Biochemist: The target is a Bet v I/Major latex protein domain-containing protein from Flavobacterium, possibly just one domain of it, and the binder is an 88-residue minibinder.

Target sequence: MGTEKQSVASQGIVNCNSSIIWQKLIEFGGTEKFVPELIERVVVEGTGIGSIRTIHIKGGGEIIEKLTSVNADKMEMKFIIISTPMPIQNYEGIFTVTHIDDTTCSVLFESIYNVLPEQKAEIYNVIKDFQTVFISNLDK

Starting binder: MKLITAGGEEAEATEEKAKKVVEKMMEFLLELKKKYNFKGVLNQTIDTDEDGDEVYRMSPSVLPEDPPEVAKEIKKLLIEKMKELVLE

Modelled complex:
């Protein structure tokens, strides 16, 4: 049995101005502040589309991601995973920031990937938990 | 498609209704954040069932650092709101 496509998204309210959050996302760094229990540090190479971030995991291992799309008018950015220890393929991440007021925005984090059917439930929880913590700490 | 809530409610829905439910849930989440200090989010999953039909699941999540009494109340309120909107 081959892999199956899975789509997991989380959306939350961030008590911070949308432009500030948008800049944080497209700078492609700062992930150790957003998911501090998992991420030791991040190294970003380049700026804008084509930039690469290497996420160093606490305990060892790396996730390497590439920024592939930036739409400033929609505050929508997309990235892919180039390398990961997770048993997933063809991952695309999508962030969308929506303005609410001067001090508040909404953030949608979507993840689309392929995974073996027997691993769907476990990987769903890993991705969902990552998205939840990431969004919840974006104001840091 | 089929909408499934964390409370176990199921309903047939269009993509348009599903988007509206999410919009209303986010409005409600914003209201709750004005009243309570918590870090919760709304999680969503799009999947395909045995027959190849899309299944859209929604659930609330809270974080471990959220005060337990607040976290319990927020999840309850969000689940009740989901039920209201899905069965509407």

How does the binder sit?

Structural biologist: Its third strand runs along a target strand, with backbone hydrogen bonds from binder L42, Q44 and I46 to target Q11, A9 and S7. Side chains from that binder strand also reach a target helix bearing Y124, K128, T132 and I135. The binder's first helix covers target I13, and its loop residues K39 and L63 meet target S136. All the structures and binding effects we discuss are computed, not measured.

Biochemist: Take G40A, in the binder's third strand, where glycine makes no lasting target contact. Is it predicted to be an improvement?

Structural biologist: Yes, and it becomes the baseline. A40 grazes target G12, and binder T45 gains a hydrogen bond to the backbone of target S7. Alanine is less flexible than glycine, so it may steady the strand.

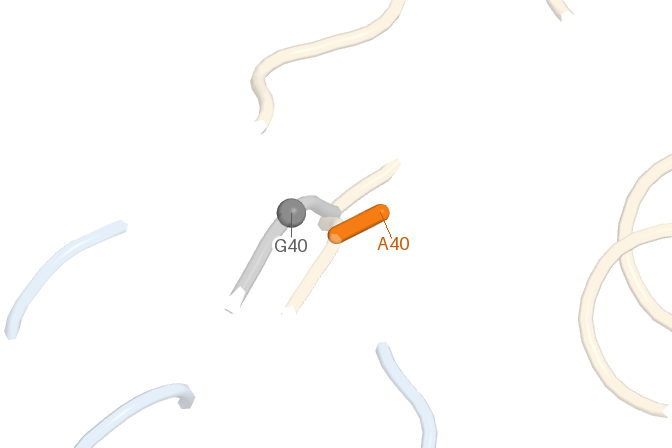
G40A, with the old side chain gray and the new one orange; target residues, blue in these close-ups, are too distant to appear here. Throughout, dashed lines are the polar contacts of just the one model drawn; the text follows the consensus of the predictions, so the two can differ.

Biochemist: A40G/Q44L removes that light touch on target G12 and replaces the glutamine paired with target A9. What's the predicted effect?

Structural biologist: Negative. L44 keeps the backbone bond and rests against A9, but binder T45 loses its bond to target S7, and binder L63 leaves target T132. Restoring glycine could explain this, so I can't blame the leucine.

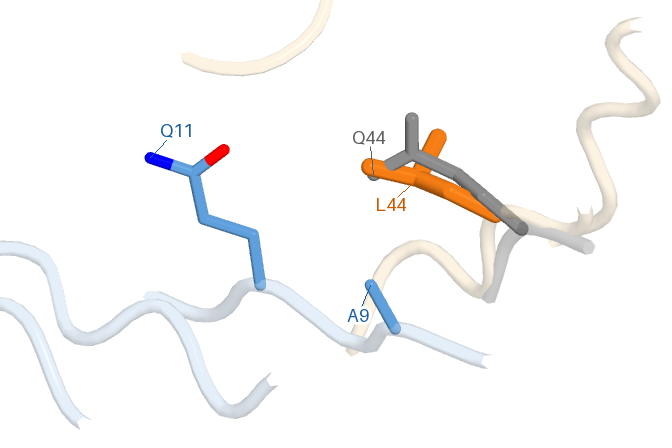
Q44L with target A9 and Q11.

Biochemist: M26, in the binder's first helix, lies against target Q11, G12 and I13. Should M26Q improve binding, or is it a liability?

Structural biologist: It's a major predicted liability. Q26 hydrogen-bonds to Q11 but gives up G12 and I13. Even a new salt bridge from binder E65 to target K140 doesn't rescue it. A polar amide probably suits this partly greasy patch poorly.

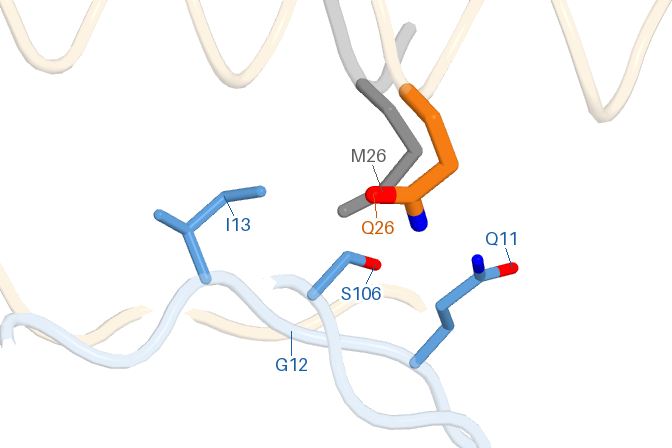
M26Q with target Q11, G12, I13 and S106.

Biochemist: The binder's T45 bonds to the backbone of target S7 and touches Y124. Is T45L expected to beat the baseline?

Structural biologist: Yes, and it carries forward alongside A40. Leucine gives up the hydrogen bond but contacts both Q6 and Y124. A larger nonpolar side chain against the tyrosine ring seems to be worth more than that bond.

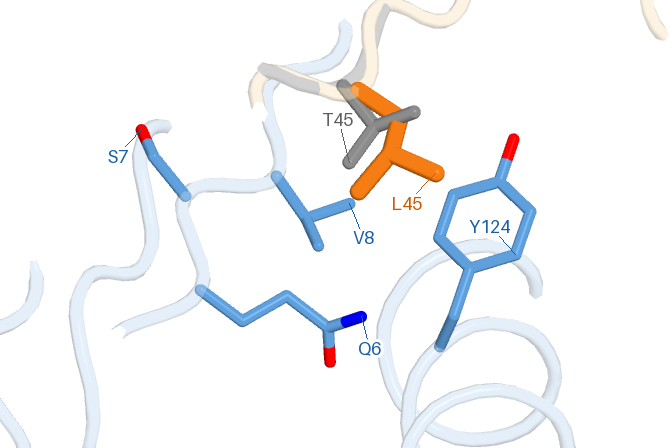
T45L with target Q6, S7, V8 and Y124.

Biochemist: Binder N43 hydrogen-bonds to target S10 and T132 and leans on K128, while loop residue E65 skims target N137 and K140. What's the predicted effect of N43D/E65K?

Structural biologist: Negative. D43 keeps S10 and K128 but loses the T132 bond, K65 has no stable contact, and binder L63 leaves target T132 and S136. Aspartate lacks asparagine's hydrogen-bond donor, and lysine might be repelled by K140. Either swap could be responsible.

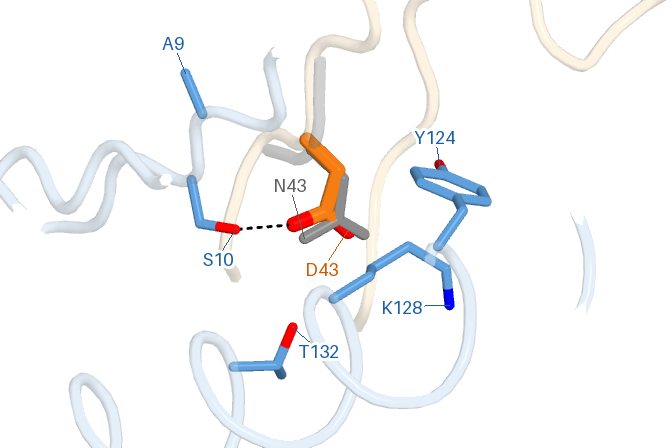
N43D with target S10, Y124, K128 and T132.

Biochemist: The binder's L42 pairs with target Q11 through its backbone. Does L42M help or hurt in the model?

Structural biologist: Neither, so leucine stays. Methionine makes the same backbone bond, and the side chain appears to contribute little directly.

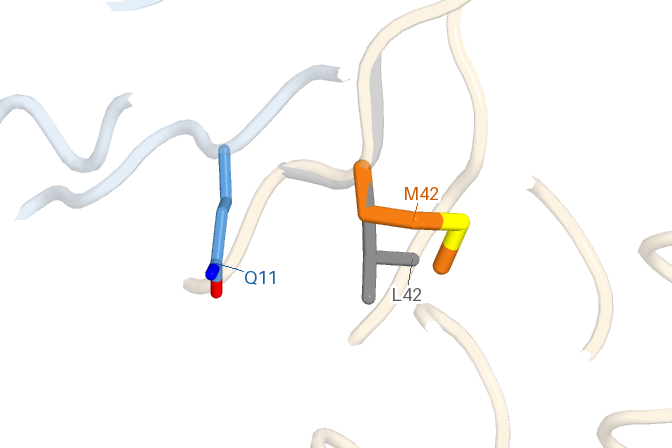
L42M beside target Q11.

Biochemist: Back to the methionine over target Q11, G12 and I13. Is M26I a predicted improvement?

Structural biologist: No, roughly equal, and we keep methionine. I26 holds Q11 and I13, though it loses G12, and binder L29 slips off I13. Set beside glutamine, this suggests that nonpolar character matters more here than exact shape.

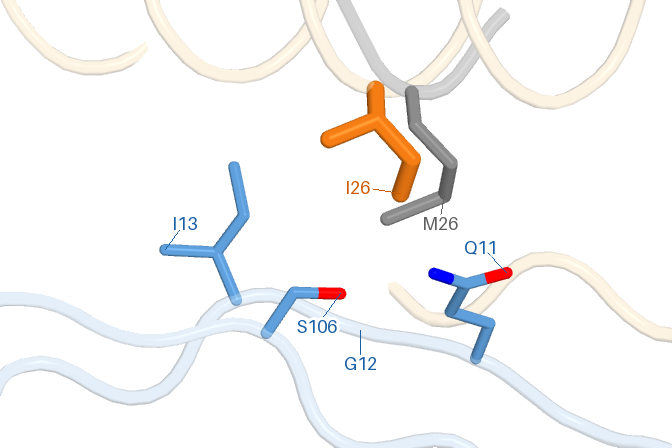
M26I with target Q11, G12, I13 and S106.

Biochemist: N43W replaces the asparagine bonded to target S10 and T132. What's the computed effect?

Structural biologist: Strongly negative. Tryptophan presses against S10, Y124 and K128, but both hydrogen bonds disappear. The site between the target's strand and helix probably needs a compact polar group, and a bulky ring is a poor substitute.

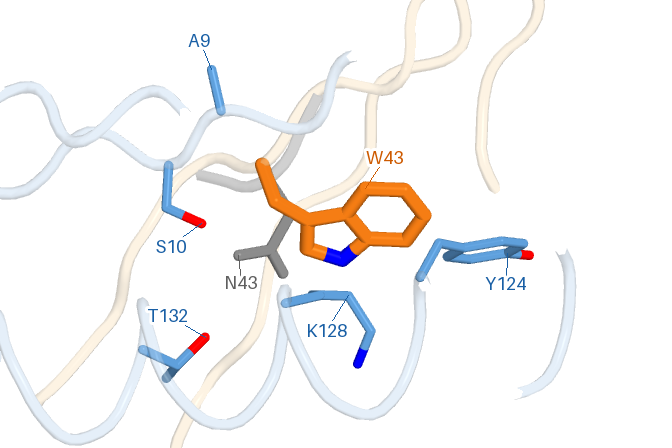
N43W with target S10, Y124, K128 and T132.

Biochemist: In the baseline, L30 of the binder's first helix touches target I100. Is L30I expected to be a help or a liability?

Structural biologist: Neither, and it isn't adopted. Isoleucine keeps I100 and adds I13. Both side chains seem to serve this hydrophobic patch, and the extra contact brings no clear gain.

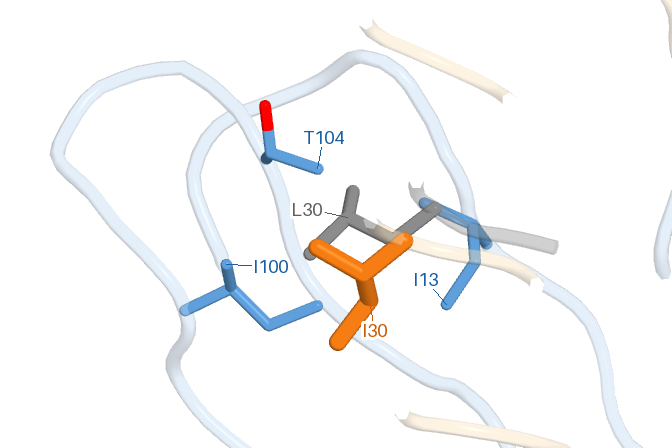
L30I with target I13, I100 and T104.

Biochemist: Binder K39 now touches target S136, bonds to its backbone and forms a salt bridge with D139, though it lies near the like-charged K140. Is K39D predicted to do better?

Structural biologist: No, about the same, so lysine remains. Aspartate still touches S136 and bridges to K140 instead, while the backbone bond and binder L63's contact with S136 go. The target offers both charges here, which may explain why either is tolerated.

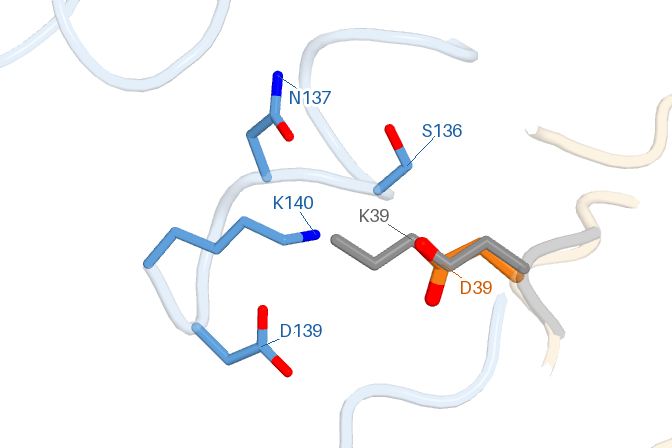
K39D with target S136, N137, D139 and K140.

Biochemist: M26Q/V41I changes the methionine over target Q11, G12 and I13, and the strand valine against S10, Q11, T132 and I135. What's the predicted effect?

Structural biologist: Strongly negative. Q26 touches only Q11, while I41 loses Q11 and keeps the rest. M26Q alone already brings a large predicted loss, so this says little about isoleucine at 41.

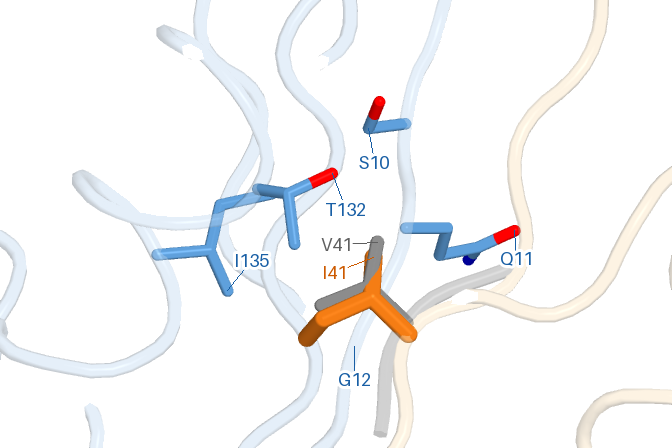
V41I with target S10, Q11, G12, T132 and I135.

Biochemist: Binder Q44 pairs with and rests against target A9, and E65 skims target N137 and K140. Does Q44I/E65L improve predicted binding, or detract from it?

Structural biologist: It improves it, and both swaps join the baseline. I44 keeps only the backbone bond, and L65 has no lasting target contact. Binder I46 now nestles against target S7, binder K39 is no longer close to K140, and binder L63 loses T132. Isoleucine favors strands and may firm up the pairing, but neither swap can be credited separately.

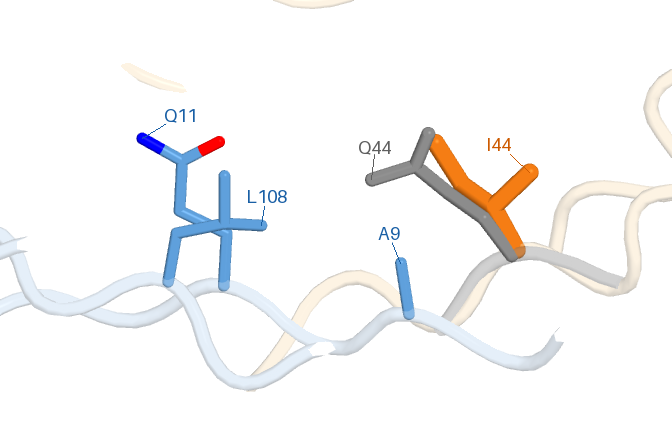
Q44I with target A9, Q11 and L108.

Biochemist: K19, in the binder's first helix, makes no regular contact with the target. Is K19E a predicted improvement?

Structural biologist: No, roughly equal, and K19 stays. Glutamate doesn't engage the target either, so the reversed charge probably goes unfelt.

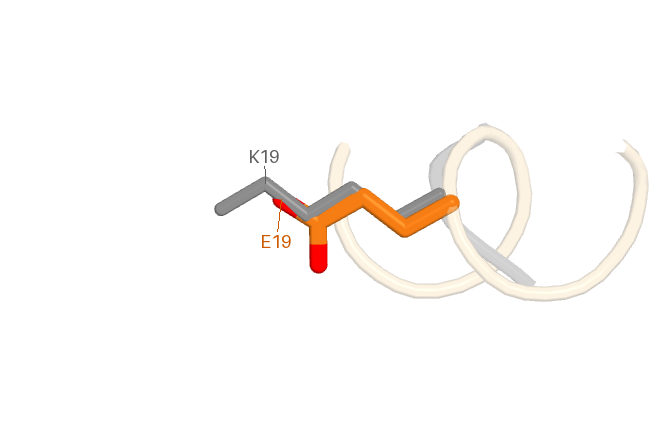
K19E, with no target residue near enough to draw.

Biochemist: E27, on the same helix, also lacks a persistent target contact. What's the expected effect of E27K?

Structural biologist: Neutral. Lysine likewise finds no partner on the target, and the baseline is unchanged.

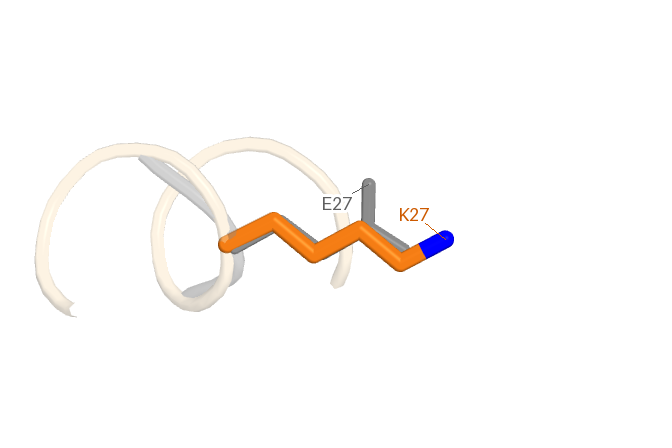
E27K, with no target residue close enough to show.

Biochemist: The binder's V41 sits among target Q11, G12, T132 and I135. Is V41Q modelled as an asset or a liability?

Structural biologist: A severe liability. Glutamine retains only G12 and I135. Binder N43 trades its T132 bond for bonds to target Y124 and the A9 backbone, and binder K39 loses its S136 hydrogen bond and D139 salt bridge. A longer, polar side chain probably fits badly here and displaces its neighbors.

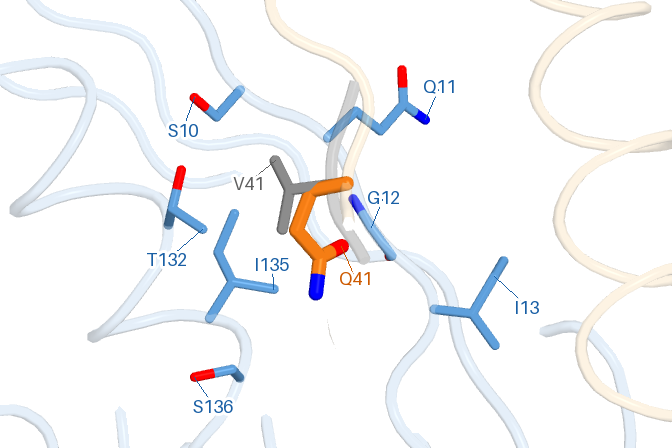
V41Q with target Q11, G12, T132, I135 and nearby residues.

Biochemist: N43M/I44M replaces the asparagine bonded to target S10 and T132 and the isoleucine paired with A9. Is that predicted to surpass the baseline?

Structural biologist: No, it's a big step backward. The candidate has no reliable modelled placement on the target, so I can't describe its contacts. Losing asparagine's hydrogen bonds would fit the other swaps at 43, but I44M may contribute too.

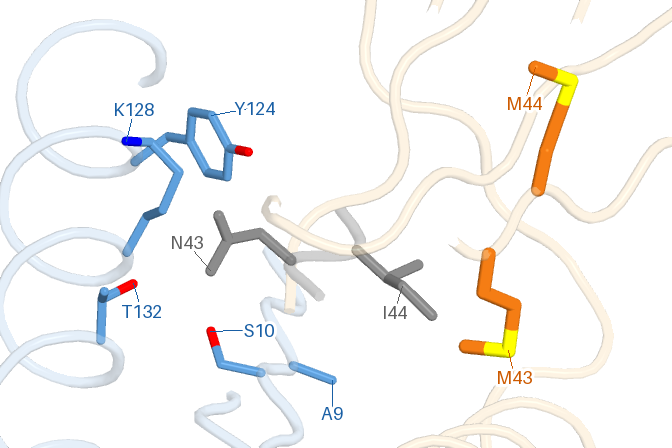
N43M/I44M laid onto the earlier design's pose, with target A9, S10, Y124, K128 and T132.

Biochemist: L29, in the binder's first helix, rests against target I13. What's the predicted effect of L29M?

Structural biologist: Neutral, so leucine stays. Methionine only brushes I13, which suggests that this contact has some slack.

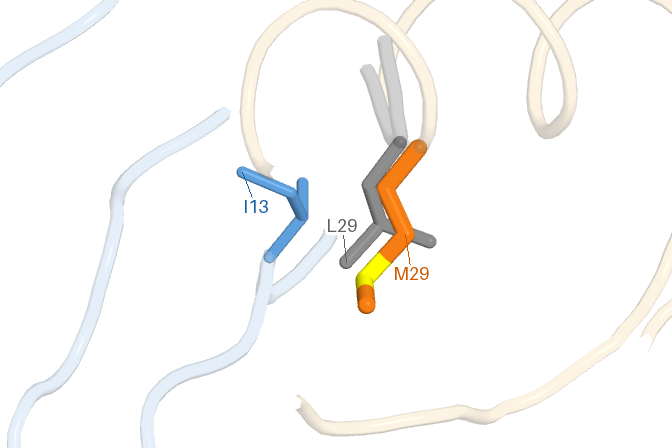
L29M beside target I13.

Biochemist: Which design comes out best overall?

Structural biologist: The one carrying G40A/Q44I/T45L/E65L. It is predicted to bind far better than the start, with a confidently modelled interface.

Final binder: MKLITAGGEEAEATEEKAKKVVEKMMEFLLELKKKYNFKAVLNILIDTDEDGDEVYRMSPSVLPLDPPEVAKEIKKLLIEKMKELVLE

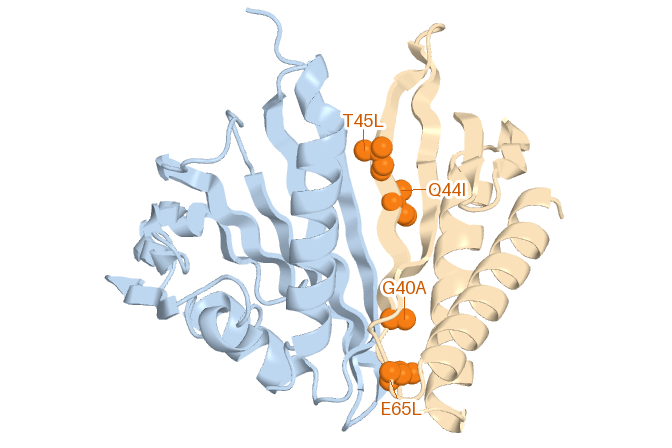
The final complex, with the target pale blue, the binder pale orange and the side chains that differ from the start as orange spheres.

Biochemist: So what does this target want from a binder?

Structural biologist: The predictions favor a strand whose backbone at 42, 44 and 46 pairs with target Q11, A9 and S7. Along it, they favor alanine over glycine at 40, compact nonpolar valine at 41 against target T132 and I135, asparagine at 43 linking target S10 and T132, and leucine at 45 against target Y124. Isoleucine at 44 and leucine at 65 are favored as a pair.

On the binder's helix, they favor methionine or isoleucine at 26, beside target Q11 and I13, and accept similar nonpolar swaps at 29 and 30. Charge reversals at 19, 27 and 39 make little predicted difference. The things to avoid are glutamine at 26 or 41 and tryptophan at 43. More broadly, every candidate that gives up N43 is predicted to bind worse, though only the tryptophan swap stands alone.